The starting design is a 65-residue minibinder with four helices, modelled against the bacterial large ribosomal subunit protein bL9.

Target sequence: MEVVLLERVDKLGGIGDVVTVKPGFARNFLLPQEKALRATKANLERFEREREALEKRNAERAEAARKESEHLDGASFVLIRQASESGQLYGSVSTRDIAETVSTDDYKVTRDKVDLNNPIKTLGLHEIRLVLHPDVDVAVTINVARTPDEAERQAKGEDVIASAAEEDKALAEAQAAQLFEEGAEPEELAASEGEEETEEGGEAETAEAADEDADKA

Starting design: PDFFYFFYRNPELGQKIFDIDDITKEEFEAALDEAMEVLKGQGYSDDEIREFREKVKYFVEYLQQ

In silico complex, binder last:
Amino acid sequence: MEVVLLERVDKLGGIGDVVTVKPGFARNFLLPQEKALRATKANLERFEREREALEKRNAERAEAARKESEHLDGASFVLIRQASESGQLYGSVSTRDIAETVSTDDYKVTRDKVDLNNPIKTLGLHEIRLVLHPDVDVAVTINVARTPDEAERQAKGEDVIASAAEEDKALAEAQAAQLFEEGAEPEELAASEGEEETEEGGEAETAEAADEDADKA
Amino acid sequence: PDFFYFFYRNPELGQKIFDIDDITKEEFEAALDEAMEVLKGQGYSDDEIREFREKVKYFVEYLQQ
Repeated sequence: MEVVLLERVDKLGGIGDVVTVKPGFARNFLLPQEKALRATKANLERFEREREALEKRNAERAEAARKESEHLDGASFVLIRQASESGQLYGSVSTRDIAETVSTDDYKVTRDKVDLNNPIKTLGLHEIRLVLHPDVDVAVTINVARTPDEAERQAKGEDVIASAAEEDKALAEAQAAQLFEEGAEPEELAASEGEEETEEGGEAETAEAADEDADKA
Repeated sequence: PDFFYFFYRNPELGQKIFDIDDITKEEFEAALDEAMEVLKGQGYSDDEIREFREKVKYFVEYLQQ
């Protein structure tokens, strides 16, 4: 069955597109909800007479939705979750979690507007599409981390799964080298500065995944 | 989950499920299982998914009257 779309239908087409769909989908879903008309000669002529008004009305709604979404597009949101040392969440992040996180008192995002194919099960930065209106979608970044400090590190581009131990080691090495270079006298202050920084990144157990990764770009 | 909004976002599943006269039982159940996997991927609970499945079945039965 051919139908003319009265608004954008995701994965089918936009306003004015004539698309072929199964008769049951048109009869039981698209037509009753006024998302489409049958592509009869009369309906196509009717659509063309009304096209400018329909397009103007859709553009006005899309613009209003776009205005409401401006603070969301490109925004980052932090979710704190428990995870293993390998970066696997013990649970997951669902559309409900994302919707609640991005919602404000002024603008509520329902979970059905969140485009998520699989629950988030790993730490890191995840780009998620929000479909706020048929013609308006935005991208947000969901920063899943074990702690707020880890979230800040991930926002700067750090791989936090195994990098904490590497970072502590590299910092200790850099500070030791700096002390030798800055100290005109070998007997100066080297002991007092070095002791605090080496105290327990808490990574006593297993921190070896990063042995092969030398590039910090 | 919103029944109509789900099929608005997933029209390929709606084309199968709502094509009542032409769909076999196997095709219907397969499409419904696929819809359940989409909801699972969105993080809906087992209870919410079960409720959605029952709503779809009830609606399709209503359409077949």

The binder's Phe4, Phe7 and Phe18 gather around target Phe29, while its Pro11, Gln15 and Phe18 lie against target Phe25. At a second patch, binder Gln42 and Tyr44 meet target Thr95 and Arg111. All structures and binding effects here are predictions from computed interfaces, not measurements. Each variant mutates the parent sequence, meaning the best binder so far.

For the Glu12 to Asp variant, the predicted strength of binding persists. The shorter side chain loses the salt bridge to target Lys11, suggesting that this pairing is dispensable. A tie leaves the parent sequence unchanged.

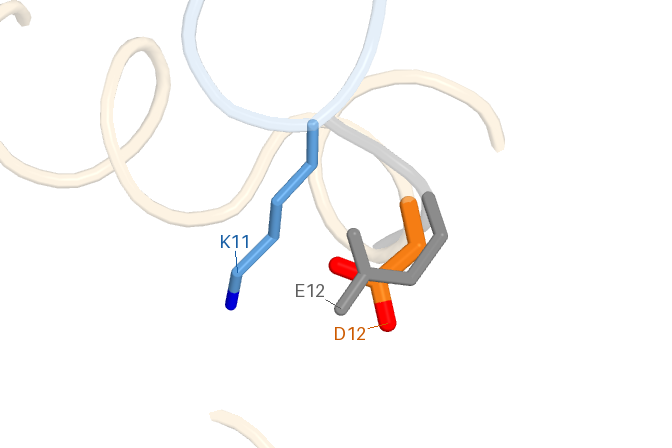
Glu12 to Asp near target Lys11, with the old side chain gray, the new one orange and the target blue. Here and below, any dashes link polar atoms that lie close in one sampled model; the text counts only contacts that most of the models share.

Seemingly, the Ile20 to Thr variant's predicted affinity is about that of the parent sequence. Threonine turns a glancing contact with target Asn28 into a hydrogen bond, perhaps gaining only what it costs to displace water.

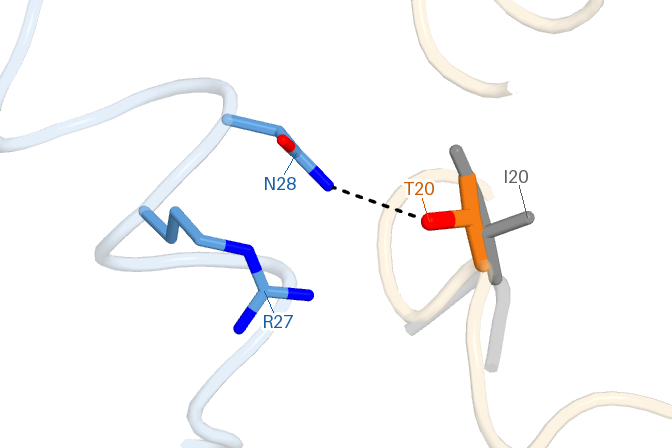
Ile20 to Thr beside target Arg27 and Asn28.

Versus the parent sequence, Glu48 to Trp is predicted to bind about equally well. The salt bridge to target Arg111 disappears and tryptophan finds no lasting partner, so this bridge also looks optional.

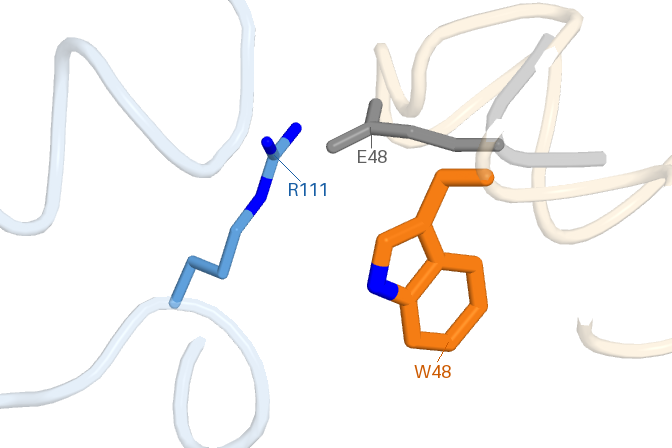
Glu48 to Trp near target Arg111.

The computed binding outlook for Leu63 to Thr is negative. Leucine rests against target Asn28, and the smaller, polar threonine leaves the binder's placement uncertain. Lost packing or a less stable fourth helix could be responsible.

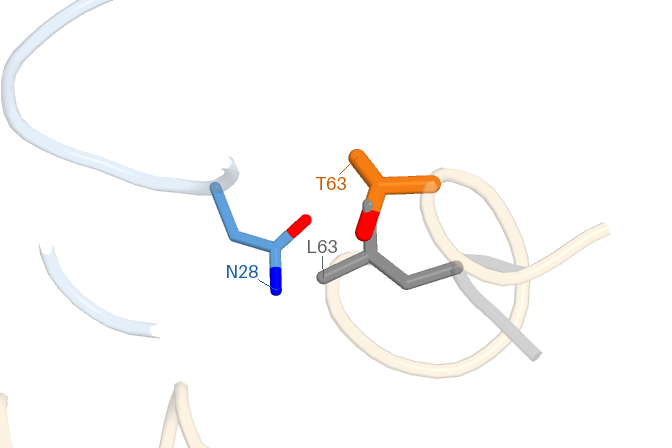
Leu63 to Thr beside target Asn28.

For the variant combining Phe7 to Ser with Phe18 to Asn, predicted binding strength shrinks sharply. Both rings touched target Phe29, with Phe18 also reaching target Phe25, and no reliable complex emerges without them. Polar replacements probably dismantle the aromatic cluster, though their separate effects are unknown.

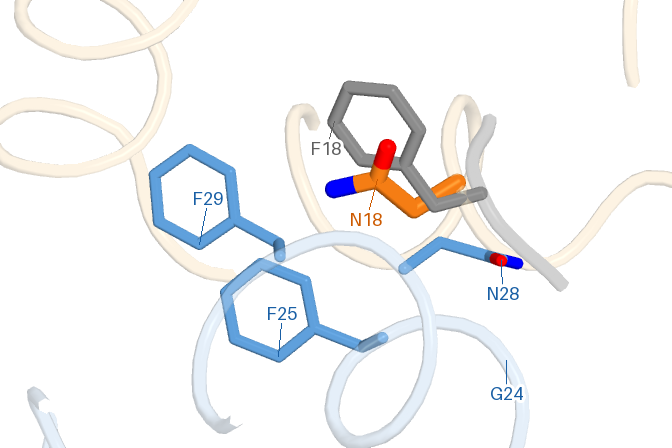
Phe18 to Asn, overlaid on the parent's pose, with target Phe25, Asn28 and Phe29.

The Gly41 to Arg variant's modelled affinity seems about the same as the parent sequence's. Glycine skims the target loop from Leu116 to Pro119, and arginine only brushes Asn117 and Pro119 there. A side chain apparently fits, but this one adds little.

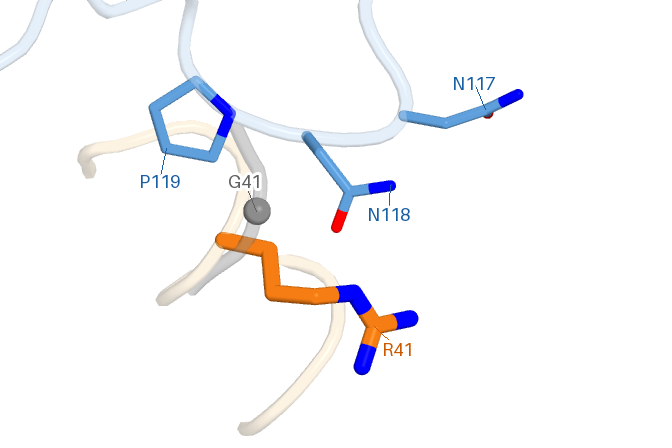
Gly41 to Arg beside target Asn117, Asn118 and Pro119.

Versus the parent sequence, Tyr8 to Leu is predicted to bind better. Leucine gives up a hydrogen bond to the backbone of target Arg8 and contact with target Pro134, keeps target Val9 and Lys35, and newly reaches target Phe29. It may fit the central hydrophobic cluster more snugly. Leu8 is carried forward.

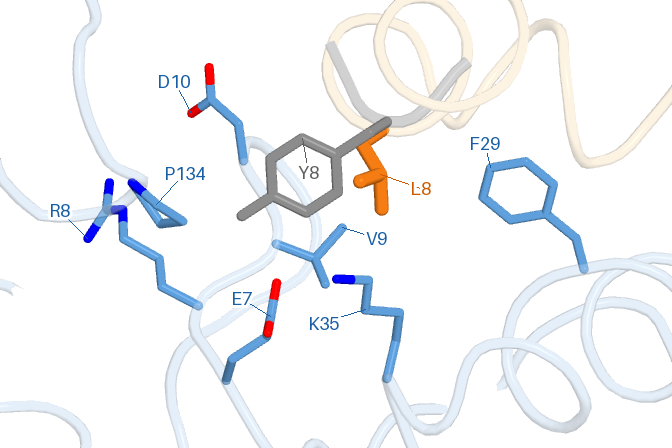
Tyr8 to Leu among target Arg8, Val9, Phe29, Lys35 and Pro134.

For Gln15 to Ile with Ile20 to Tyr, the predicted binding outlook is strongly negative, and the binder cannot be placed reliably. Glutamine lay against target Val21 and Phe25 and hydrogen-bonded to the backbone of target Lys22, which an isoleucine side chain cannot do. The bulky tyrosine near target Asn28 may also contribute.

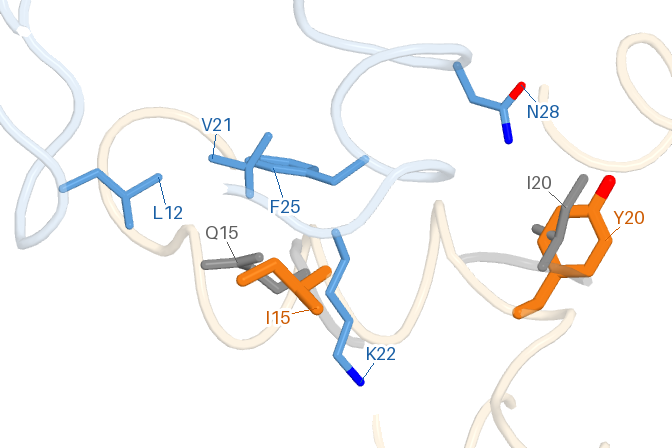
Gln15 to Ile and Ile20 to Tyr with target Val21, Lys22, Phe25 and Asn28.

For the Pro11 to Tyr and Gln15 to Leu variant, expected binding strength shrinks greatly, leaving no convincing arrangement. Compact proline nestled against target Lys11, Leu12 and Phe25, where tyrosine may be too large. Glutamine's polar tip is again lost, but neither mutation is tested alone.

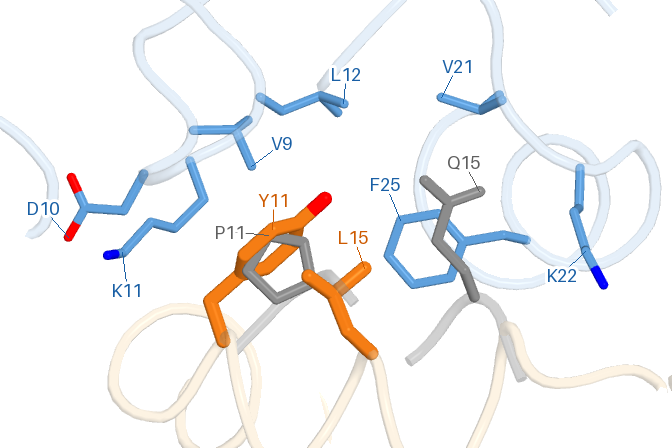
Pro11 to Tyr and Gln15 to Leu with target Lys11, Leu12, Lys22 and Phe25.

Seemingly, the Glu48 to Val variant's computed affinity is lower than the parent sequence's. The bridge to target Arg111 goes, while binder Arg9 gains contacts with target Val114 and Asp115 and no longer sits near the like charge of target Arg129. Tryptophan lost the same bridge harmlessly, so the contacts do not explain the decline. Valine's poor suitability for helices might.

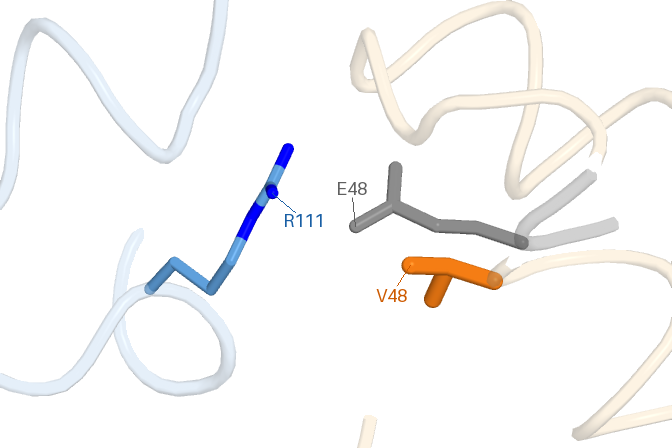
Glu48 to Val near target Arg111.

Versus the parent sequence, Arg9 to Leu with Asp19 to Tyr is predicted to bind far worse. Arginine paired with target Asp115 and leaned on target Val131, while aspartate hydrogen-bonded to the backbone of target Gly24. The variant has no dependable placement, and either loss could matter.

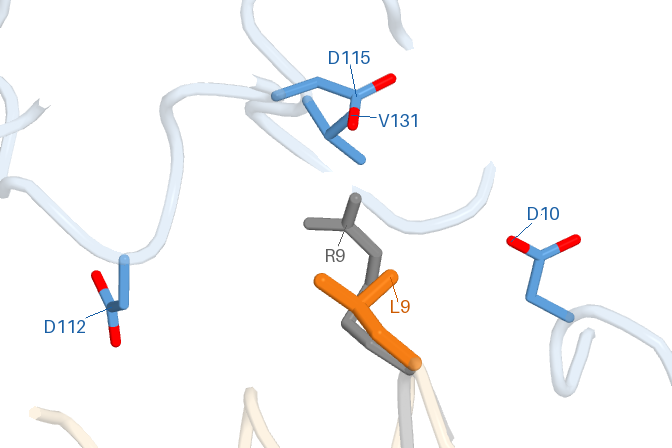
Arg9 to Leu, overlaid on the parent's pose, with target Asp112, Asp115 and Val131.

The modelled binding outlook for Gly41 to Ile is positive. In this parent, glycine makes a backbone hydrogen bond with target Asn118; isoleucine instead settles against target Asn117, Asn118 and Pro119. Since arginine brought no gain, compact hydrophobic bulk seems to be what suits this loop. Ile41 joins Leu8 in the parent sequence.

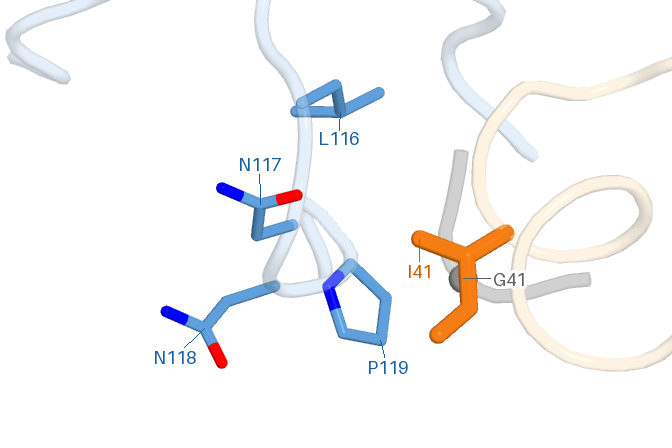
Gly41 to Ile beside the target loop from Leu116 to Pro119.

For Asp19 to Tyr alone, predicted binding strength shrinks steeply. Aspartate sat against target Lys22 and Gly24, bonding to the latter's backbone, whereas tyrosine yields no trustworthy complex. This mutation could thus account for the earlier double variant's result, leaving the importance of binder Arg9 unresolved.

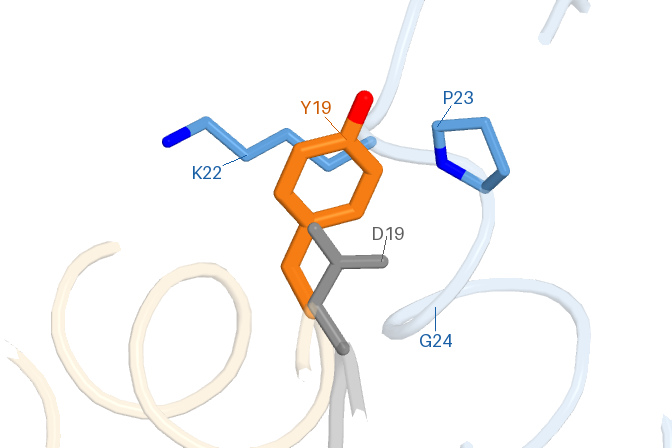
Asp19 to Tyr beside target Lys22, Pro23 and Gly24.

The Glu12 to Leu variant's predicted affinity appears far lower than the parent sequence's. Glutamate paired with target Lys11, and with leucine the binder's position becomes uncertain. Aspartate lost that bridge without penalty, so negative charge or simple polarity probably matters more than the bridge itself.

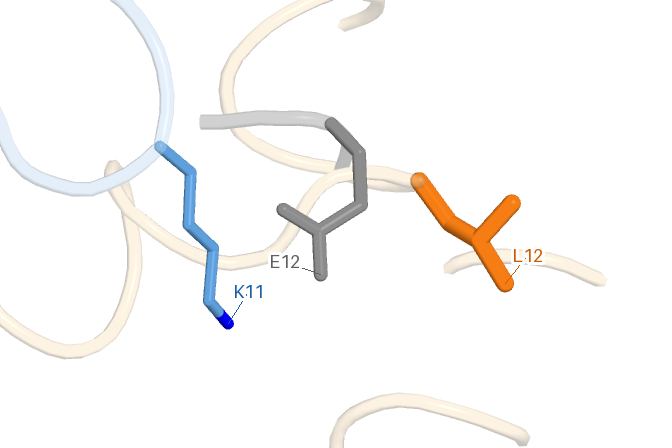
Glu12 to Leu, overlaid on the parent's pose, near target Lys11.

Versus the parent sequence, Asn10 to Ser with Gln42 to Asp is expected to bind much worse, with no clear docking arrangement. Asparagine only grazed target Lys11, whereas glutamine pressed against target Thr95 and used its backbone to hydrogen-bond to target Thr95 and Arg111. Aspartate might disturb that geometry, or serine the binder's first loop; the two cannot be separated here.

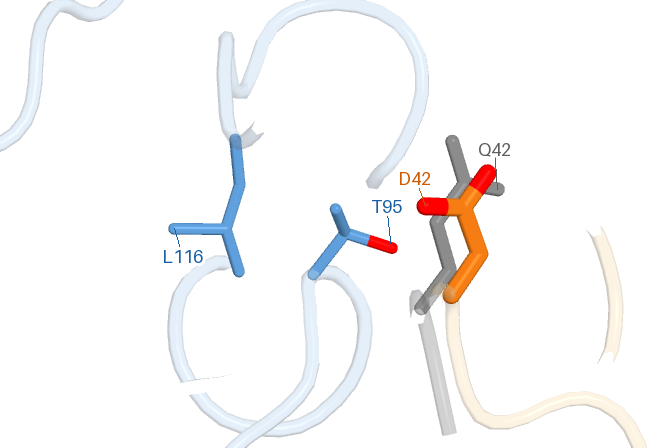
Gln42 to Asp beside target Thr95 and Leu116.

For Asp19 to Gln, the computed binding outlook is strongly negative. Glutamine still touches target Lys22 and Gly24 but loses the hydrogen bond to the Gly24 backbone. New contacts from binder Leu8 and Pro11 around target Val9 and Asp10 do not compensate. Together with the tyrosine result, this suggests a need for aspartate's short reach and charge.

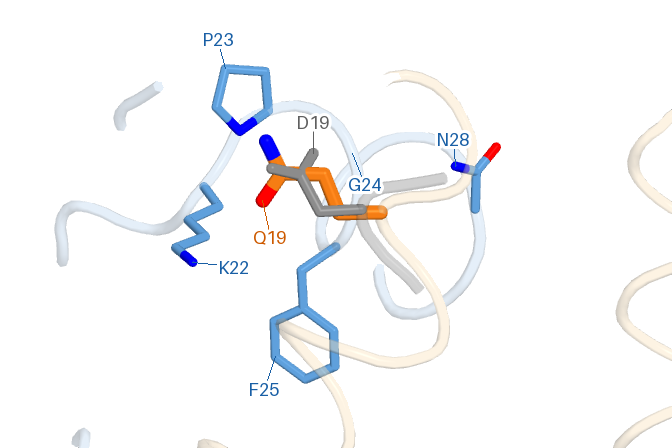
Asp19 to Gln with target Lys22, Gly24 and their neighbours.

For the Phe3 to Ile and Tyr5 to Ser variant, predicted binding strength grows. Neither ring holds a steady target contact in the parent; afterwards, isoleucine just grazes target Phe29 and serine remains unengaged. The contacts do not explain the gain, and neither mutation can take sole credit. Both are kept.

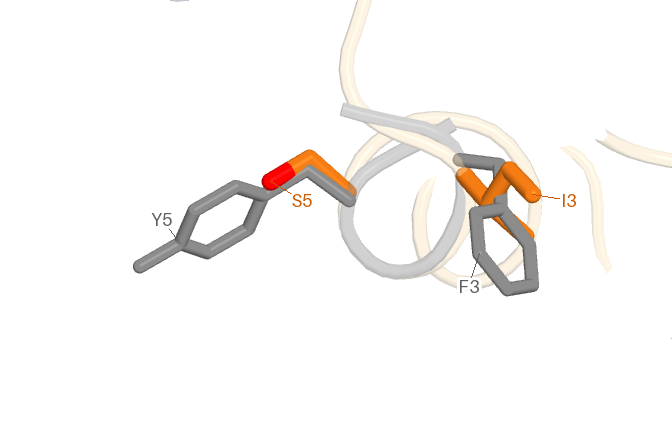
Phe3 to Ile and Tyr5 to Ser, with no target residue close enough to draw.

Seemingly, the Phe7 to Arg variant's modelled affinity is far below the parent sequence's. A charged chain replaces the ring that lay against target Phe29, and no reliable complex results. This single mutation supports the inference that the cluster needs a nonpolar partner here.

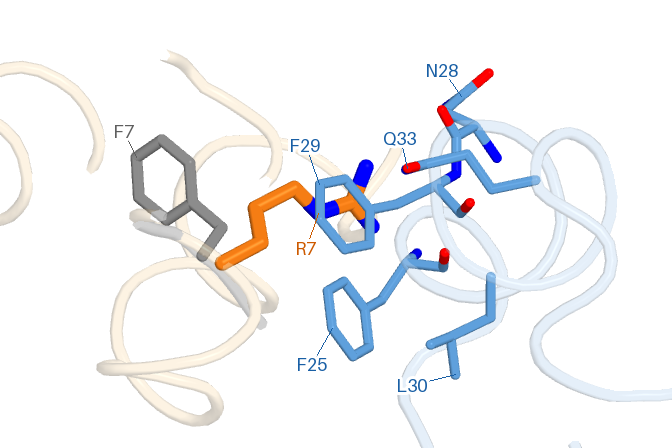
Phe7 to Arg, overlaid on the parent's pose, with target Phe25, Phe29 and Gln33.

The best design carries Phe3 to Ile, Tyr5 to Ser, Tyr8 to Leu and Gly41 to Ile. It is predicted to bind far better than the starting design, through a confidently modelled interface.

Final sequence: PDIFSFFLRNPELGQKIFDIDDITKEEFEAALDEAMEVLKIQGYSDDEIREFREKVKYFVEYLQQ

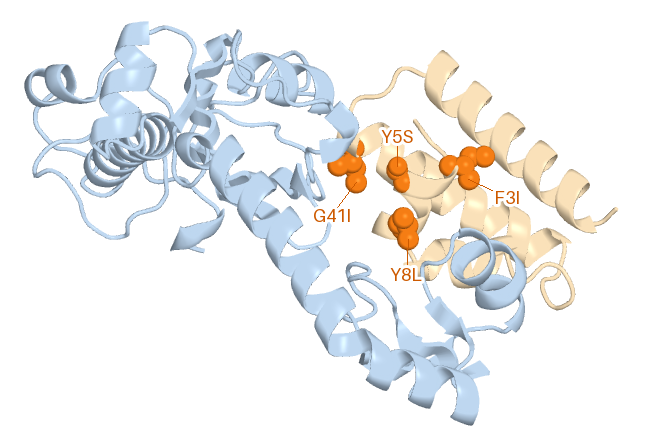
The final complex, with the target pale blue, the binder pale orange and the mutated side chains as orange spheres.

Against this target, the predictions favor a hydrophobic cluster around its Phe25 and Phe29, supplied by aromatic rings at binder positions 4, 7 and 18, leucine at 8 and compact proline at 11. They also favor isoleucine at binder position 41 against the target's Leu116 to Pro119 loop, and leucine at 63 against target Asn28.

Among polar residues, the clearest preferences are binder Asp19, which bonds to the target's Gly24 backbone, and an acidic side chain at binder position 12. Binder Arg9, Gln15 and Gln42 look worth keeping, although they were only changed alongside other residues. Binder Glu48, which finally pairs with target Arg96, seems less critical, tolerating tryptophan but not valine. The predictions argue against putting polar or charged groups into the aromatic cluster, lengthening the side chain at position 19, or making position 12 hydrophobic.